The target is a protein from Planctomycetaceae, annotated as a nickel uptake substrate-specific transmembrane region; the sequence shown may be just one domain. Its binding site combined β-strands with neighboring loops, and the binder was an antibody Fv.

Target sequence: MNSRNWIVSTKLLALLCCLTLGCGETVSDRPELGQVTGQVTFDGKPLADADVLFQPQHGRASTSKTDNDGFYKMDYLNDITGAVVGHNRVLITTGREADESNPGDGRPELLPGRYHAQTILSADVQPGSNQIDFHLTSESKVN

Starting Fv: VH: EVQLQQSGAELVRPGALVKLSCKASGFTFTEPISHWVKQRPEQGLELIGWINHVNGETIYDPKFQDKASITADTSSNTAYLQLSSLTSEDTAVYYCARNDEKGALYWGQGTTLTVSS VL: DIKMTQSPSSMSASLGESVTITCKASRDIYRFVSWYQQKPWKSPKTLIYYTNNLADGVPSRFSGSGSGQDYSLTISSLESDDTATYYCLQQLGTVGTFGSGTKLELK

All structures and binding effects were computed, not measured. Numbering runs sequentially along each chain rather than following an antibody scheme. Initially, the light chain covered the target strands around L53, R89 and L91, while the heavy chain met target loops around R114, Q118 and S140. The starting Fv was the first parent sequence, and only an improved variant replaced a parent.

## Variant 1

Light-chain R27N+L92Y was predicted to be deleterious. Light-chain N27 lacked the arginine's hydrogen bond to the target G59 backbone. Light-chain Y92 still packed against target L53 and Q55, but lost L91 and moved its backbone hydrogen bond from R89 to Q55. The larger ring may have fitted this surface poorly.

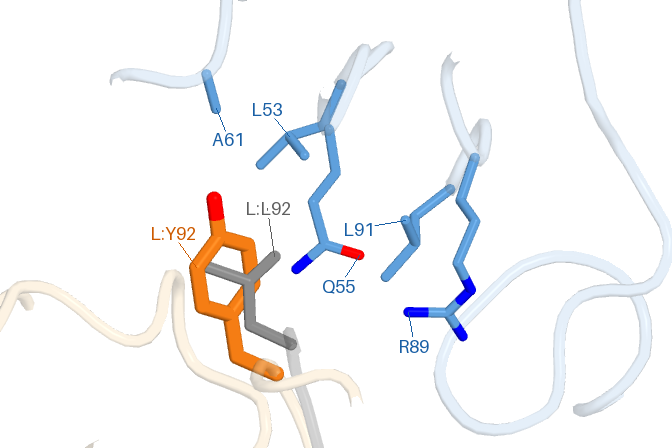
Light-chain L92Y near target L53, Q55, R89 and L91, with the old side chain gray, the new one orange and target residues blue. Dashes in these pictures mark polar contacts in a single prediction; only those that persist from model to model count as bonds in the text.

## Variant 2

Heavy-chain N99M+K102S with light-chain F32G was predicted to be severely damaging, and no reliable complex emerged. In the parent sequence, heavy-chain N99 rested on target Q118, while K102 made only marginal contact. Light-chain F32 covered target L91, T93, H116 and A117, so losing its ring was a plausible cause.

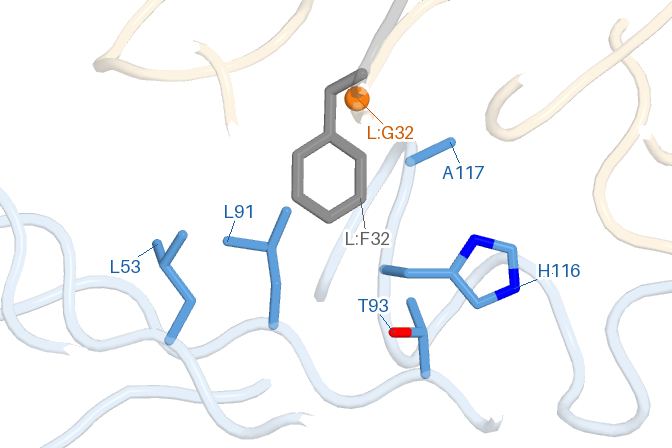
Light-chain F32G with target L91, T93, H116 and A117.

## Variant 3

Heavy-chain G103L with light-chain Y50H was predicted to be strongly deleterious, leaving the binding geometry uncertain. The backbone of heavy-chain G103 had hydrogen-bonded to target Q118, and light-chain Y50 had packed against and hydrogen-bonded to target T93. Leucine may have crowded a close backbone approach.

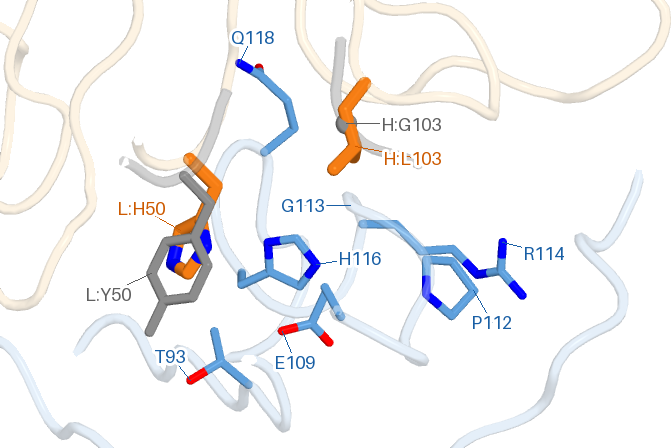
Heavy-chain G103L and light-chain Y50H with target T93, H116 and Q118.

## Variant 4

On its own, heavy-chain E101W was predicted to be advantageous. This CDR-H3 position kept its backbone hydrogen bond to target G113 and gained packing against L111 and P112. An indole offers a broad nonpolar face that glutamate lacks, which probably suited these hydrophobic loop residues. This variant became the parent sequence.

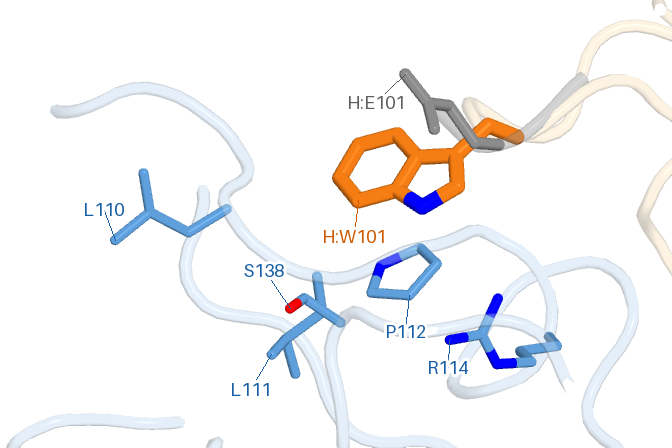
Heavy-chain E101W with target L111, P112 and S138.

## Variant 5

Heavy-chain P32I+N99S with light-chain G93V was predicted to be neutral. Heavy-chain I32 gained packing on target I120, and light-chain V93 on target Q55, but heavy-chain S99 gave up the asparagine's hydrogen bond and packing with target Q118. Gains and losses may have cancelled, and the parent was retained.

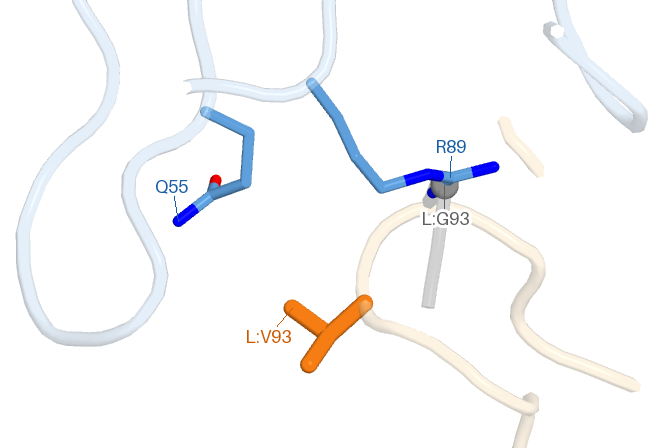
Light-chain G93V near target Q55 and R89, with the old binder laid onto the new pose.

## Variant 6

For light-chain R31Y+Y50S+N52K, the predicted effect was highly damaging, with no dependable binding mode. Light-chain R31 had formed a salt bridge with target E97, light-chain N52 had hydrogen-bonded to the same glutamate, and light-chain Y50 had lain against target T93. Tyrosine could not replace the arginine's charge, and the new lysine apparently did not compensate.

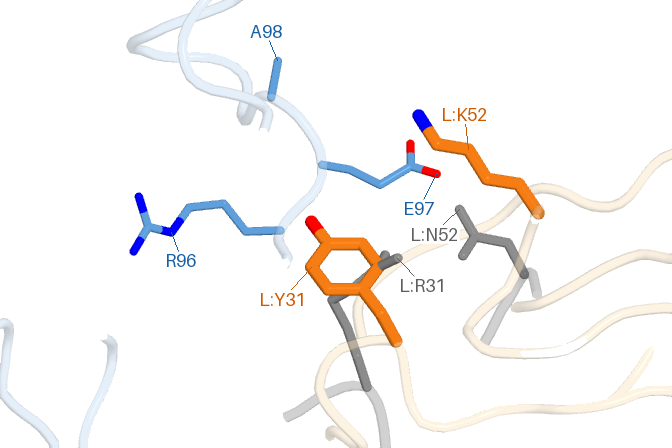
Light-chain R31Y and N52K near target R96, E97 and A98.

## Variant 7

Heavy-chain F29S+T30Y was predicted to be beneficial. In the parent sequence, heavy-chain F29 had no persistent target contact, and T30 only grazed the target's C-terminal tail. Heavy-chain Y30 packed against target V142 and made a backbone hydrogen bond to S140, which heavy-chain S29 brushed. The ring probably helped hold the tail, although the two mutations were not separated. Both were carried forward.

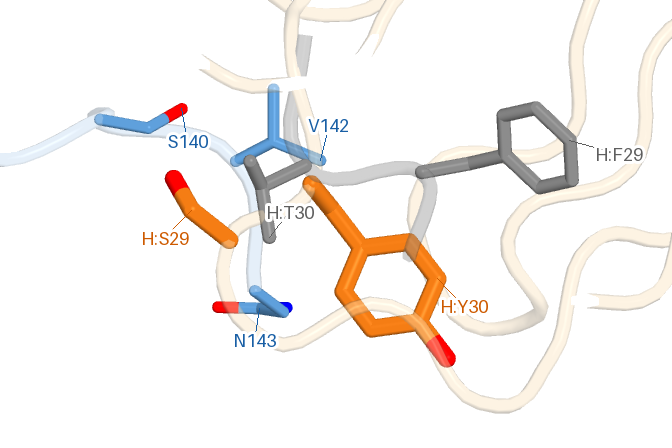
Heavy-chain F29S+T30Y with target S140, V142 and N143.

## Variant 8

Together, light-chain Y30F+Y50Q+T94F were predicted to be advantageous. Light-chain F30 preserved packing on target L53, A61 and T63 without the hydroxyl, while light-chain Q50 loosened the contact with target T93. Light-chain T94 had merely skimmed target R89, whereas F94 lay against P56, Q57, H87, N88 and R89. Covering this patch was the likeliest source of the gain, though it was not tested alone. All three entered the parent sequence.

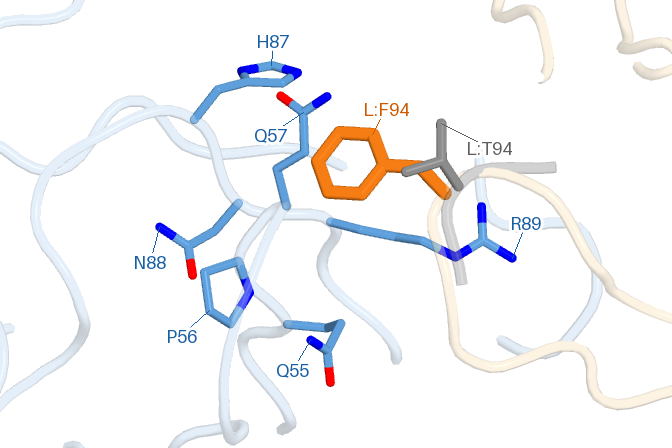
Light-chain T94F with target P56, Q57, H87, N88 and R89.

## Variant 9

Heavy-chain N52D+G103S with light-chain L92V was predicted to be very deleterious. Heavy-chain position 52 remained peripheral, and heavy-chain S103 hydrogen-bonded to target H116 instead of Q118. Light-chain V92 kept target Q55 and the backbone bond to R89, but lost L53 and L91. Valine was probably too short to span both leucines.

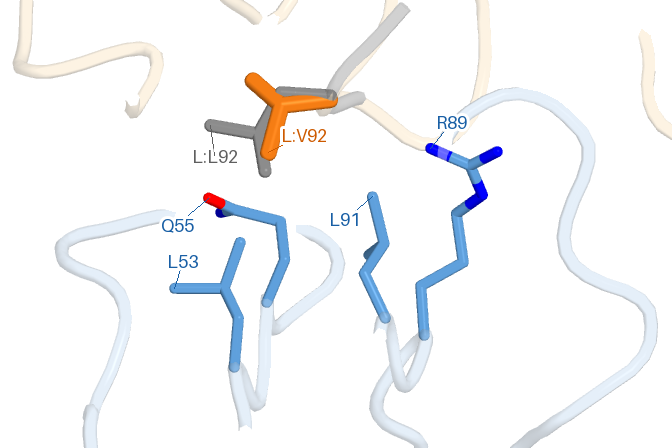
Light-chain L92V with target L53, Q55, R89 and L91.

## Variant 10

The single mutation heavy-chain I33V was predicted to be tolerated. Valine retained packing on target Q118 but no longer reached I120, suggesting that the latter contact contributed little. The parent kept isoleucine.

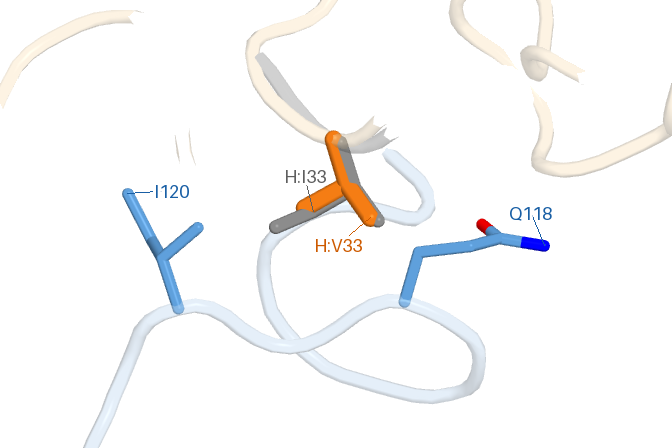
Heavy-chain I33V with target Q118 and I120.

## Variant 11

Light-chain N52S+L92E was predicted to be severely damaging. Light-chain S52 preserved the hydrogen bond to target E97. Light-chain E92 kept only target L53, losing Q55, L91 and the backbone bond to R89. Placing a carboxylate on a largely nonpolar patch was the more likely problem.

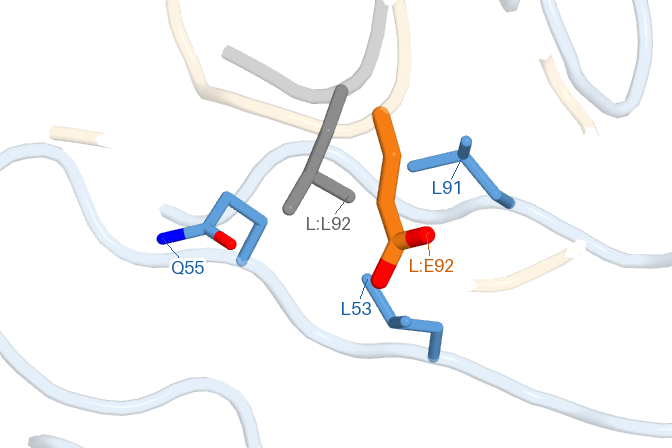
Light-chain L92E with target L53, Q55 and L91.

## Variant 12

The pair heavy-chain Y30F+N55D was predicted to be deleterious. Heavy-chain F30 made only glancing contact with target S140 and V142, while heavy-chain position 55 had no lasting contact before or after. The lost hydrogen bond to target S140 had involved backbone, so any role for the tyrosine hydroxyl may have been indirect.

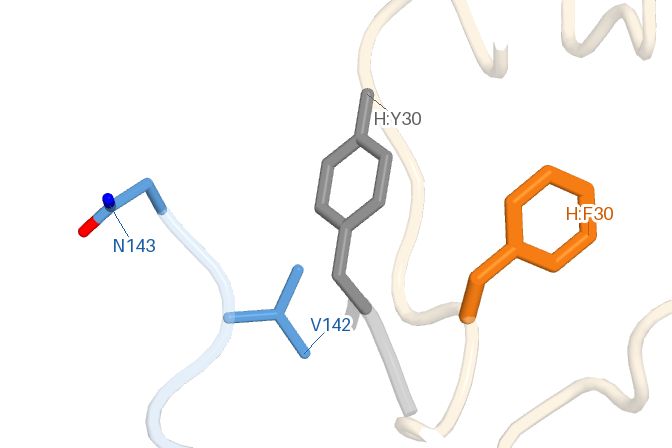
Heavy-chain Y30F with target V142 and N143.

## Variant 13

Combining heavy-chain E31L with light-chain F32N was predicted to be strongly damaging. Heavy-chain L31 lost the salt bridge to target R114, and light-chain N32 only brushed target L91 and H116, where the ring had packed broadly. The binder shifted, and heavy-chain packing on target V142 was reduced. Either substitution could have loosened the interface.

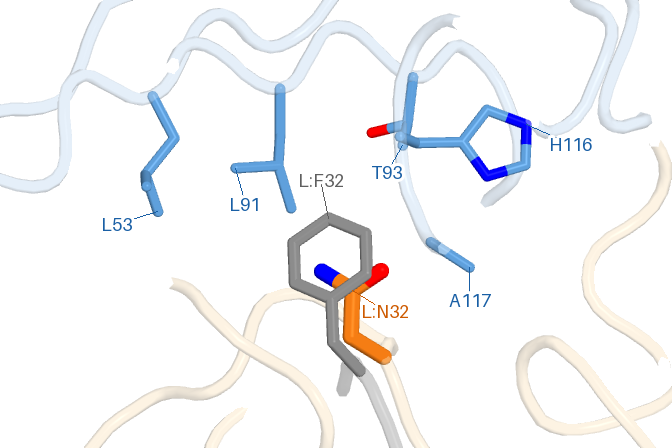
Light-chain F32N with target L91, T93, H116 and A117.

## Variant 14

Heavy-chain I33T with light-chain R27P was predicted to be neutral and was not adopted. Heavy-chain T33 weakened packing on target Q118 and I120, and light-chain P27 lost contact with target G59. Both positions therefore seemed secondary. The tolerance of proline also pointed toward light-chain L92Y as the problem in variant 1.

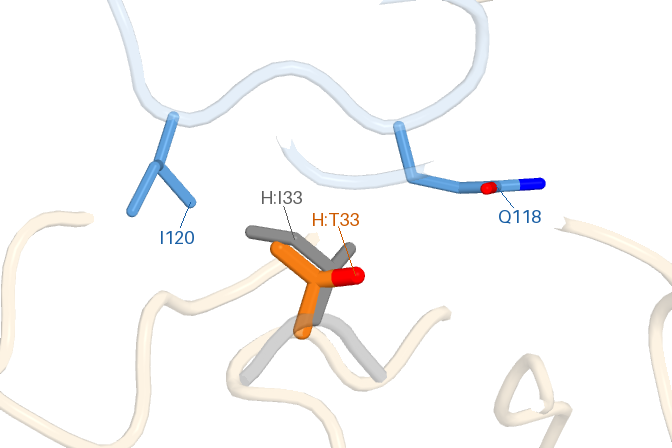
Heavy-chain I33T with target Q118 and I120.

## Variant 15

Heavy-chain E57D was predicted to be tolerated. Neither acid made a persistent target contact in this background, so shortening the side chain presumably mattered little. The parent sequence was unchanged.

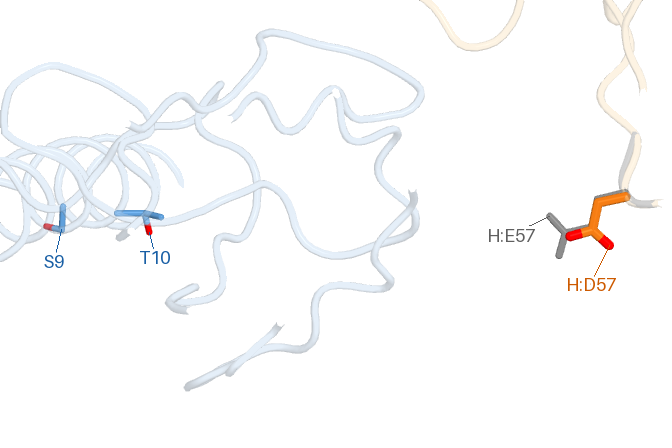
Heavy-chain E57D with target S9 and T10.

## Variant 16

For heavy-chain N99M with light-chain R31Y, the prediction was strongly deleterious, and the complex could not be placed reliably. Heavy-chain N99 had hydrogen-bonded to target Q118, and light-chain R31 had paired with target E97. Because serine at heavy-chain 99 was tolerated in variant 5, methionine's bulk or the missing arginine charge seemed likelier causes than the lost hydrogen bond.

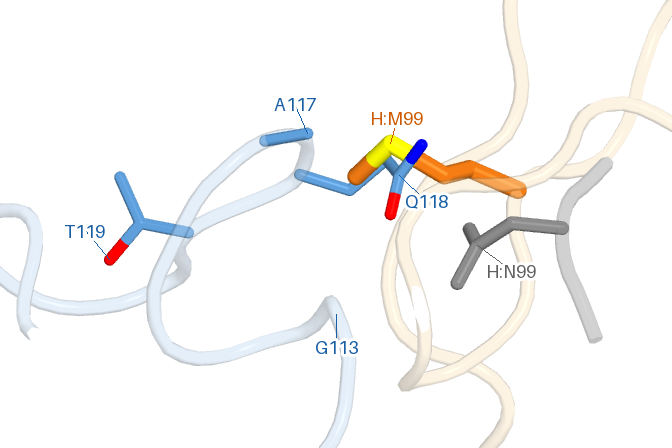
Heavy-chain N99M near target G113, A117, Q118 and T119, with the variant laid onto the earlier design's pose.

## What the predictions favored

Variant 8 was the best overall, with a confidently modelled interface and a large predicted improvement over the start. It carried heavy-chain F29S+T30Y+E101W and light-chain Y30F+Y50Q+T94F.

Final Fv: VH: EVQLQQSGAELVRPGALVKLSCKASGFTSYEPISHWVKQRPEQGLELIGWINHVNGETIYDPKFQDKASITADTSSNTAYLQLSSLTSEDTAVYYCARNDWKGALYWGQGTTLTVSS VL: DIKMTQSPSSMSASLGESVTITCKASRDIFRFVSWYQQKPWKSPKTLIYQTNNLADGVPSRFSGSGSGQDYSLTISSLESDDTATYYCLQQLGFVGTFGSGTKLELK

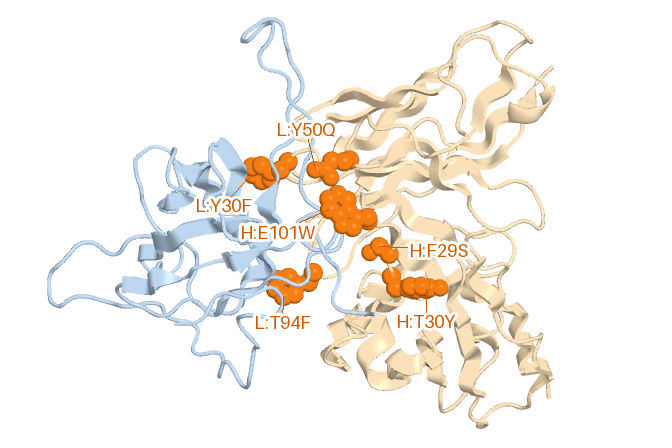
The final complex, with the target pale blue, the binder pale orange and side chains differing from the start as orange spheres.

The predictions favored aromatic side chains on three target patches: heavy-chain W101 on target L111 and P112, heavy-chain Y30 on target V142, and light-chain F94 on the target surface from P56 to R89. Only the tryptophan's benefit was isolated.

They also favored retaining light-chain F32 and L92 over the target strands around L91, and two complementary charges: light-chain R31 opposite target E97, and heavy-chain E31 opposite target R114. Near target Q118, they preferred glycine at heavy-chain 103 and a small polar residue at heavy-chain 99. Heavy-chain 33 and 57 and light-chain 27 were more permissive.

The changes to avoid, all inferred from combined mutations, were removing the light-chain F32 ring, making light-chain 92 larger, shorter or charged, breaking either salt bridge, and adding bulk at heavy-chain 99 or 103.